# Minibinder variants against an LprI-like protein

The target is the lysozyme inhibitor LprI-like N-terminal domain-containing protein from Hyphomicrobiales.

Target sequence: MRFLLSSLATLILAVPLYAGTARAADDCANAEDQATMNACAGKAFDAADKKLNDAYRQIERRLKDNAASKKLLVNAQRAWVAFRDAECSFQGGPPADAGSTYPMVVASCQASLTNNRLKDLQGYLNCTDADTDCPVPAAR

Starting binder: DSEAETEKKIRDYQHLVRQLVRVMRHLVRNISDEAVAFAQSQIAFLIRQAEELFPDPEKLEEMLEFLEEELADVLAEFAEKIAQ

Folding the sequences together gives this model.
Amino acid sequence: MRFLLSSLATLILAVPLYAGTARAADDCANAEDQATMNACAGKAFDAADKKLNDAYRQIERRLKDNAASKKLLVNAQRAWVAFRDAECSFQGGPPADAGSTYPMVVASCQASLTNNRLKDLQGYLNCTDADTDCPVPAAR
Amino acid sequence: DSEAETEKKIRDYQHLVRQLVRVMRHLVRNISDEAVAFAQSQIAFLIRQAEELFPDPEKLEEMLEFLEEELADVLAEFAEKIAQ
């Protein structure tokens, strides 16, 4: 008869970062029920969303004198938001069938996609004058 | 518990396990100290839920075996990312 001991204990307990601190992301390091886990997934999405919006506003400022490019940025971002929400709803499944874990699955998906989009927007912010393919001018 | 009640508990537990594994897959794609701690709390929660739902030691062992099998791939992904 096999237990989870070797896989769980070796992998999780041997992680050096865990041994350093159980970083108290408050209740999230010690989540004890599904309501807390749903809230923690939502918190992760909110944090990713705030970073994304900050990067987006920085790009808007660099485009302040280029209304055509700014319009393209707005349209691209709106399409991406629509995609994020549709994809994550698809992953979560119909709410009536998903049960109490639906918010956690949807929010974790949204956080993941938002972090990926953030990397794209941060890439645009790091363009140099030598990057002729970049849609965002270099910082001046 | 009747046999029908036990079967429902098994289905509900298995569904919970599969859903939390999906959350852990998102965590490993954007790994951080916070993501690892959250995944560890989810695993601890799943073990506690099994202990609460299945007082019969044979059923509990069955469900913990199921949990180990469902976690195998995502734990391997965590190990790979942590080693990098």
């Amino acid at each position: 008869m096999r237990f989870l001991l070797s896989s769980l204990a070796t992998l999780i307990l041997a992680v050096p970062l865990y041994a350093g601190t159980a970083r108290a992301a408050d209740d999230c390091a010690n989540a004890e029920d599904q309501a807390t886990m749903n809230a923690c997934a939502g918190k992760a999405f909110d944090a990713a969303d705030k970073k994304l919006n900050d990067a987006y506003r920085q790009i808007e400022r660099r485009l302040k004198d280029n209304a055509a490019s700014k319009k393209l940025l707005v349209n691209a971002q709106r399409a991406w938001v629509a995609f994020r929400d549709a994809e994550c709803s698809f992953q979560g499944g119909p709410p009536a069938d998903a049960g109490s874990t639906y918010p956690m699955v949807v929010a974790s998906c949204q956080a993941s996609l938002t972090n990926n989009r953030l990397k794209d927007l941060q890439g645009y912010l790091n363009c140099t004058d030598a990057d002729t393919d970049c849609p965002v001018p270099a910082a001046r | 518990d009747s046999e029908a009640e036990t079967e429902k508990k098994i289905r509900d537990y298995q569904h919970l396990v599969r859903q939390l594994v999906r959350v852990m897959r998102h965590l490993v794609r954007n790994i951080s100290d916070e993501a690892v701690a959250f995944a560890q709390s989810q695993i601890a929660f799943l073990i506690r839920q099994a202990e609460e739902l299945f007082p019969d030691p044979e059923k509990l062992e069955e469900m913990l075996e199921f949990l180990e099998e469902e976690l195998a791939d995502v734990l391997a992904e965590f190990a790979e990312k942590i080693a990098q």

All structures and binding outcomes here are a model's predictions, and none is measured in the laboratory.

## 1. V23Q

What happens when V23Q puts a polar side chain in the binder's first helix?

The variant ranks far lower than the starting design, which remains the reference. V23 nestles against target M104, V105 and S108, whereas the variant cannot be placed with confidence. A longer, polar side chain probably suits this largely nonpolar patch poorly.

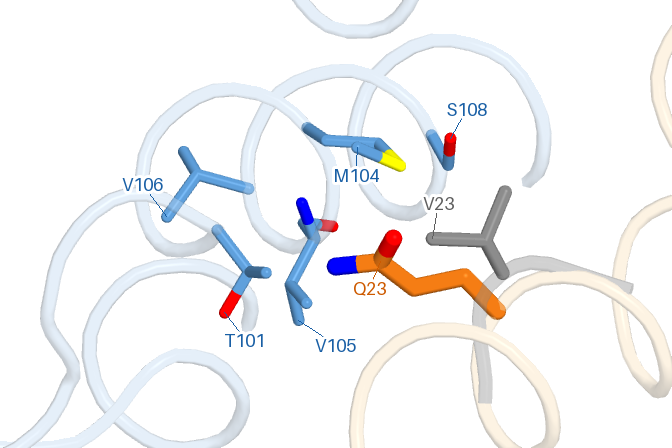
V23Q overlaid on the earlier pose, with the old side chain gray, the new one orange, and target residues including M104, V105 and S108 blue. Throughout, dashed lines are the polar contacts of just the one model drawn; the discussion ignores those that don't recur across predictions.

## 2. D33E and E34D

Does exchanging two acids in helix 2, through D33E and E34D, matter?

The ranking hardly moves, and the reference stays. Neither acid at binder position 33 keeps a steady contact, and position 34 loses only a faint touch on target R23. Both charges are preserved.

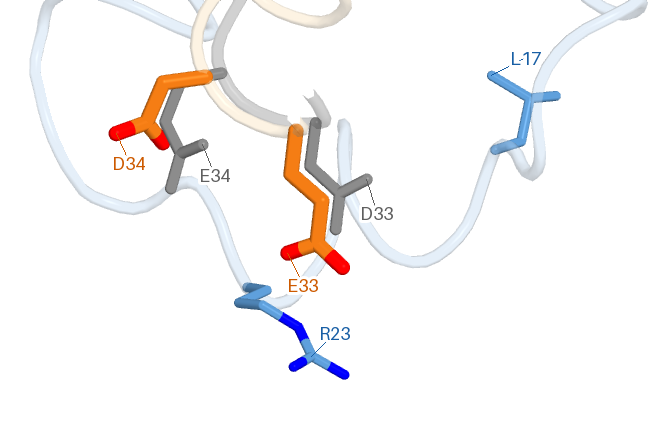
D33E and E34D with target L17 and R23.

## 3. L20H

How does L20H, in helix 1, fare?

By the model, this variant is far more likely to bind, and it becomes the reference. Histidine keeps leucine's contact with target M104 and adds a hydrogen bond to target Q34. A ring that can both pack and hydrogen-bond seems to suit this spot, even though binder H15 and R22 lose their bonds to the target backbone.

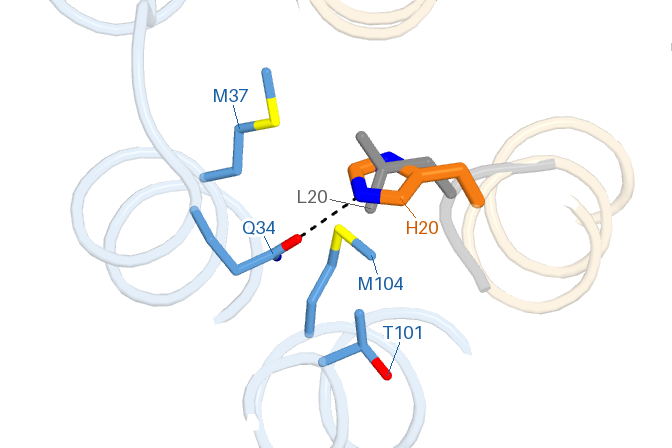
L20H with target Q34, M37, T101 and M104.

## 4. R22K

What comes of R22K, which keeps a positive charge in helix 1?

It ranks about level with the reference and is not kept. Arginine only grazes target Q91 and V105, while lysine hydrogen-bonds to the Q91 backbone. Binder Q19 loses contact with target V105, perhaps offsetting that bond.

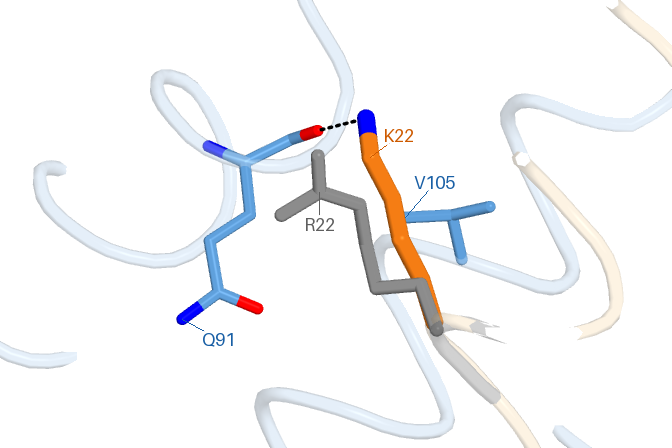
R22K with target Q91 and V105.

## 5. I43W

How does the design respond to I43W in helix 2?

It ranks lower, so isoleucine stays. I43 rests against target I12, but tryptophan finds no steady partner. Its broad ring may be too bulky to fit beside the target's N-terminal segment.

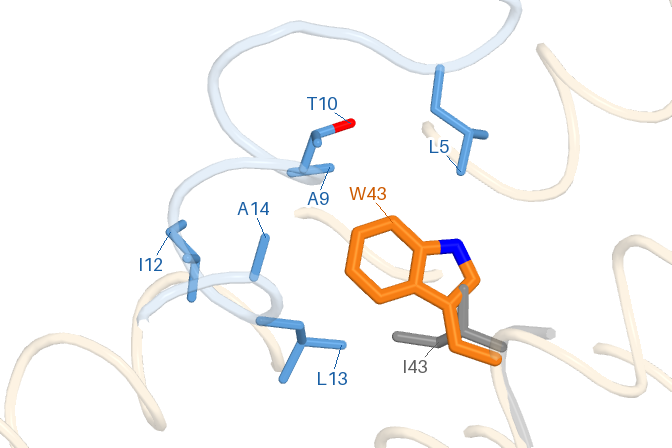
I43W with target A9, I12 and L13.

## 6. I43F and F45K

What do I43F and F45K do together in helix 2?

The model finds this variant far less likely to bind, and both are dropped. Position 43 shifts from target I12 to A9. K45 keeps phenylalanine's contact with target M37 and hydrogen-bonds to Q34, but loses target D33. Added bulk at 43 or the missing ring at 45 could be responsible; the pair does not separate them.

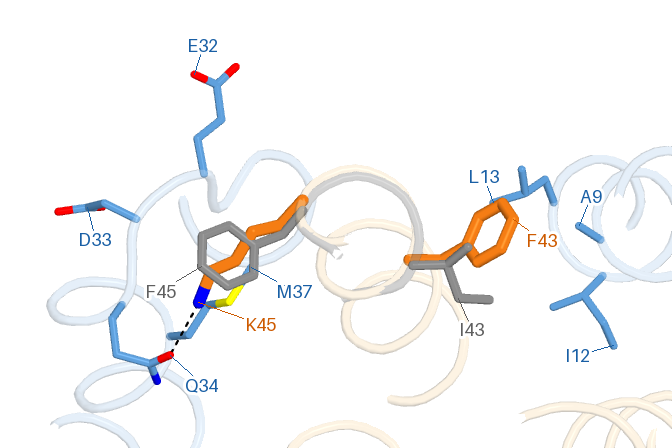
I43F and F45K with target A9, I12, D33, Q34 and M37.

## 7. D33P

Where does D33P, near the start of binder helix 2, place the design?

It ranks higher and becomes the reference, carrying L20H with it. Aspartate only skims target A19, whereas proline sits against target Y18 and A22. Binder V36 and I82 also gain contact with Y18. Proline often suits a helix's first turn, and its nonpolar ring plausibly offers packing that neither acid does.

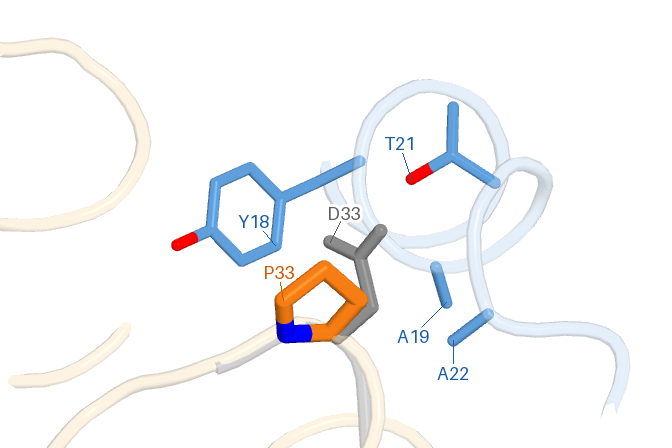
D33P with target Y18, A19, T21 and A22.

## 8. Q40L and F45Y

Do Q40L and F45Y, both in helix 2, shift the ranking?

Not appreciably, so neither is kept. Leucine meets target V15 as glutamine does, and tyrosine retains phenylalanine's contacts with target D33 and M37. Keeping an aromatic ring may be why the change at 45 is tolerated.

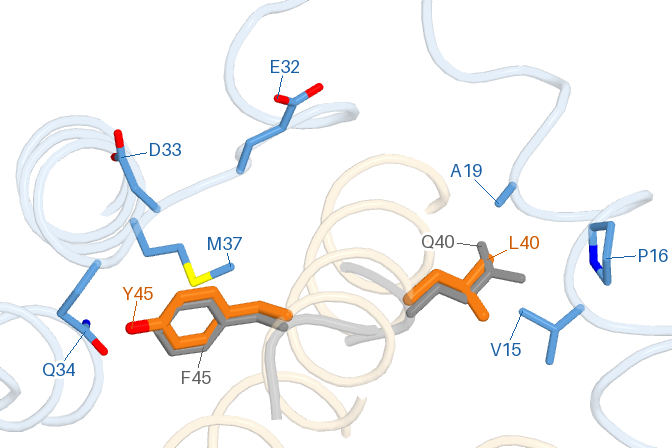
Q40L and F45Y with target V15, D33 and M37.

## 9. H26F and S41A

What follows from pairing H26F in helix 1 with S41A in helix 2?

The variant is more likely to bind, by the model, and both changes enter the reference. F26 trades histidine's hydrogen bond to target Q91 for packing against it, and still covers S108, C109 and S112. Position 41 makes only glancing contacts either way, while binder F38 gains target C28. Better nonpolar packing may explain the rise, but neither change can take sole credit.

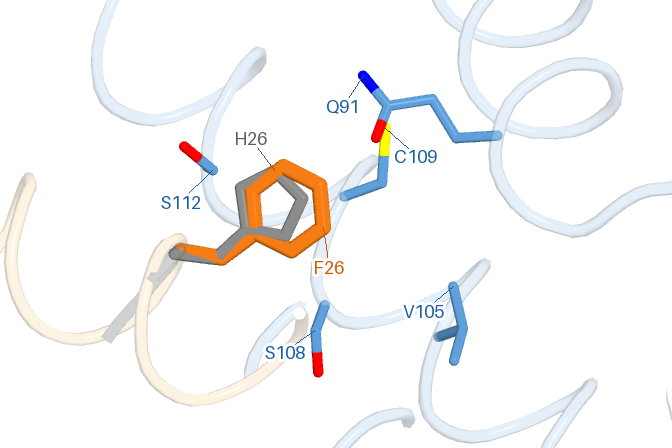
H26F with target Q91, S108, C109 and S112.

## 10. F26Y

What if F26Y adds a hydroxyl to that helix 1 ring?

The two designs rank about equally, and F26 stays. Tyrosine keeps the contacts with target Q91, S108, C109 and S112 and adds a hydrogen bond to Q91. That bond may only repay the cost of taking the hydroxyl out of water.

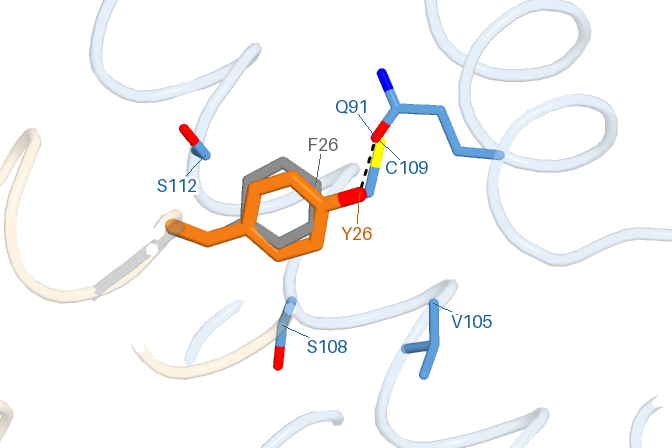
F26Y with target Q91, S108, C109 and S112.

## 11. V23I and V36M

How do V23I in helix 1 and V36M in helix 2 fare together?

They rank far lower, and both valines stay. I23 reaches the same target residues as valine (M104, V105 and S108), but M36 loses valine's hold on target V15 and Y18. Binder F26 and P33 also slip from target Q91 and A22, respectively. Either larger side chain could be disturbing a close fit.

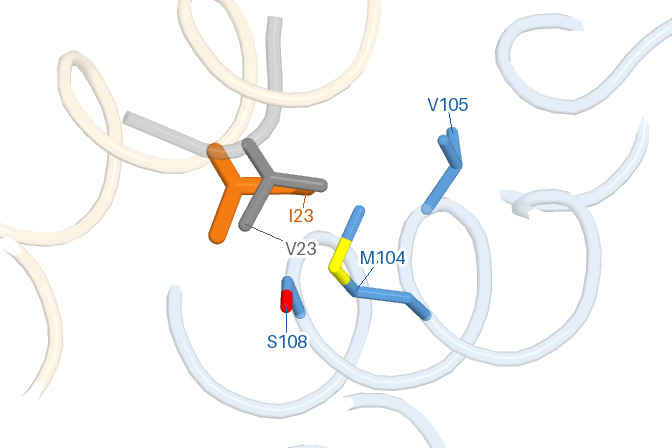
V23I with target M104, V105 and S108.

## 12. R29Q

Does removing a charge from the end of helix 1 with R29Q make a difference?

Predicted binding is about as likely as before, and the reference holds. Arginine lightly brushes target S112 and K119, while glutamine hydrogen-bonds to S112. Competition from water may leave that bond worth little.

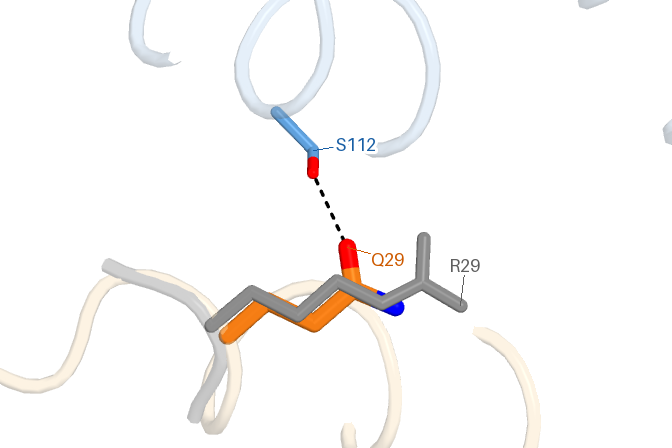
R29Q with target S112.

## 13. L71V

What is the effect of L71V in helix 3?

The rank is essentially unchanged, so L71 remains. Both side chains scarcely reach target L8, which suggests that shortening this one sacrifices little.

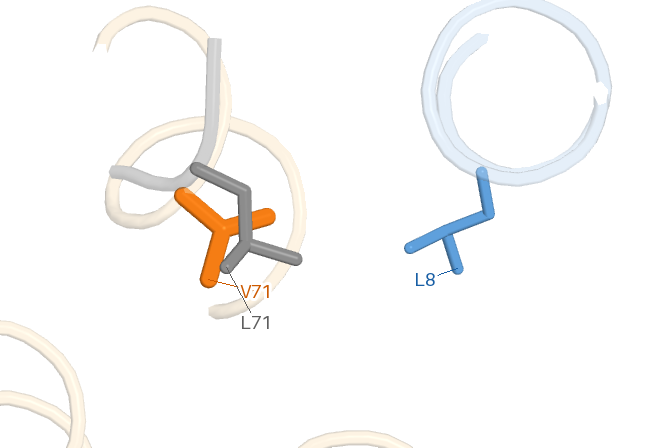
L71V with target L8.

## 14. L75I

How does L75I, a turn further along helix 3, compare?

It roughly ties with the reference and is set aside. Leucine lies against target L11, whereas isoleucine meets S7 and L8. One small packing contact apparently substitutes for another.

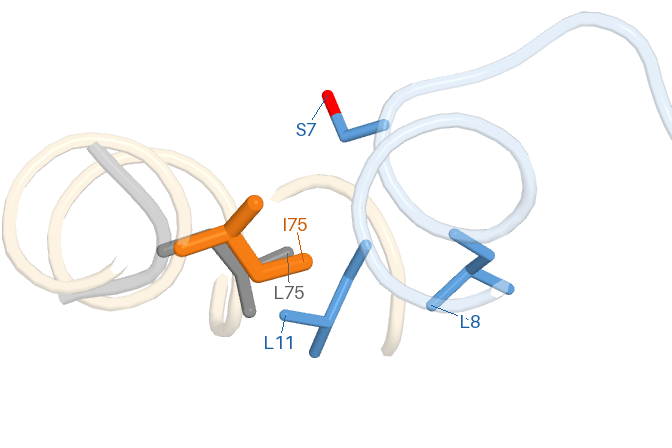
L75I with target S7, L8 and L11.

## 15. F38I

What happens when F38I swaps a ring for a branched side chain in helix 2?

Binding becomes less likely, by the model, so F38 is retained. Phenylalanine spans target C28, M37 and C40, while isoleucine only just reaches C28. Being hydrophobic seems insufficient here without the ring's reach.

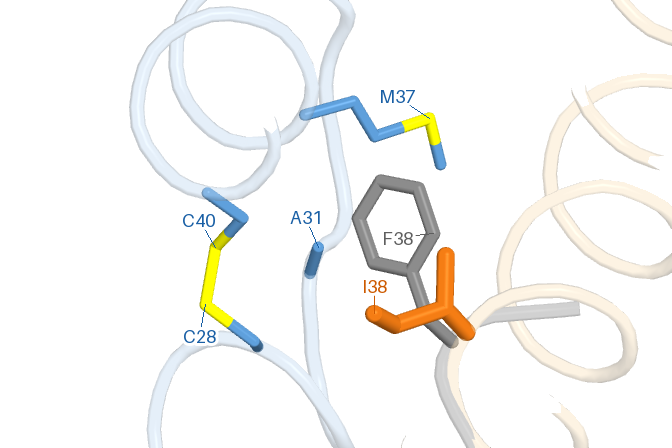
F38I with target C28, M37 and C40.

## 16. L75V

Where does L75V, a shorter side chain in helix 3, land?

It ranks alongside the reference, which stays. Valine keeps leucine's contact with target L11 and adds S7, though some contacts elsewhere lapse. The position appears indifferent among these branched nonpolar residues.

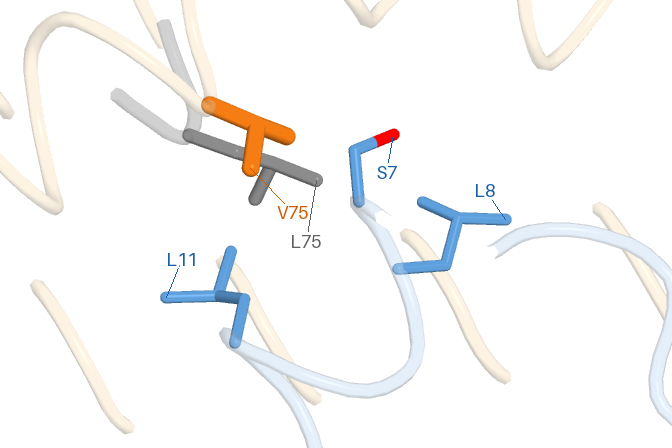
L75V with target S7, L8 and L11.

## 17. I82H

What does I82H do near the end of helix 3?

It leaves the ranking much the same and is not adopted. Isoleucine's packing against target Y18 gives way to a hydrogen bond from histidine to the backbone of target A14, possibly an even trade.

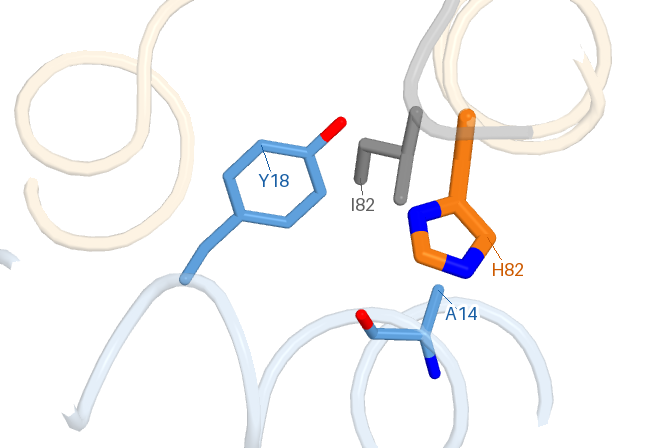
I82H with target A14 and Y18.

## 18. L16F

Does L16F, in helix 1, alter the prediction?

The variant is about as likely to bind, by the model, and leucine stays. Phenylalanine turns marginal contacts with target Q34 and T101 into fuller packing, while binder L64 loses target M1. The contacts do not clearly explain the tie.

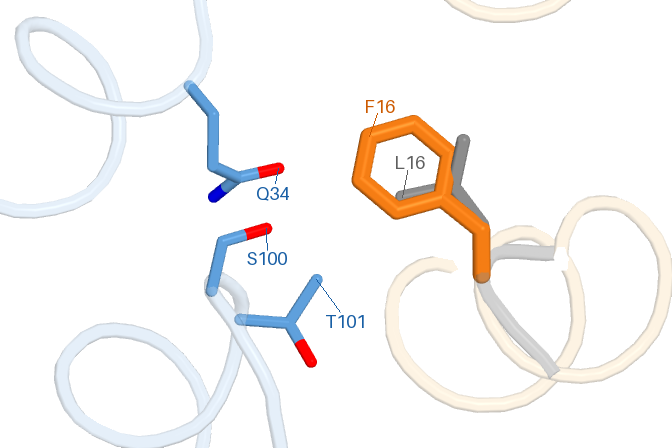
L16F with target Q34, S100 and T101.

## The best design and what the target favors

The last reference carries L20H, H26F, D33P and S41A. It ranks far higher than the start, and its interface is predicted with confidence.

Final binder: DSEAETEKKIRDYQHLVRQHVRVMRFLVRNISPEAVAFAQAQIAFLIRQAEELFPDPEKLEEMLEFLEEELADVLAEFAEKIAQ

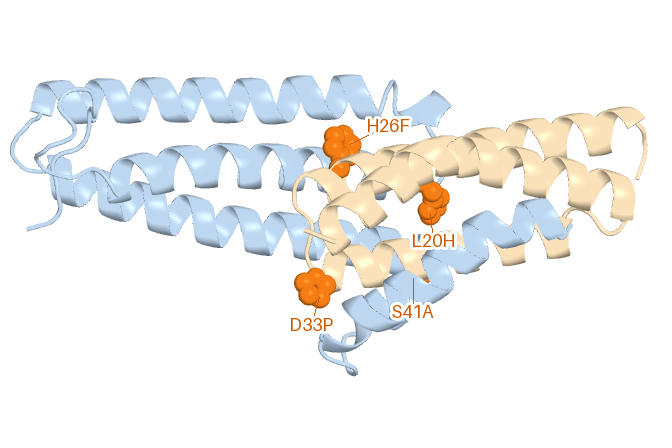
The final complex, with the target pale blue, the binder pale orange and side chains that differ from the start as orange spheres.

In binder helix 1, the predictions favor histidine at 20, bridging target Q34 and M104, and a compact valine at 23 against target M104, V105 and S108. Phenylalanine or tyrosine serves at 26, over target Q91, S108, C109 and S112.

In helix 2, they favor proline at 33 against target Y18 and A22, phenylalanine at 38 across target C28, M37 and C40, and isoleucine at 43, finally beside target L11. Valine at 36, alanine at 41 and an aromatic ring at 45 have support only from paired changes. Helix 3 lies along the target's N-terminal segment and tolerates the changes tried at 71, 75 and 82.

The predictions argue against glutamine at 23, isoleucine at 38, tryptophan at 43, and the pairs V23I with V36M and I43F with F45K. New hydrogen bonds from 22, 26, 29 or 82 bring no clear gain, so an added bond alone does not signal better predicted binding.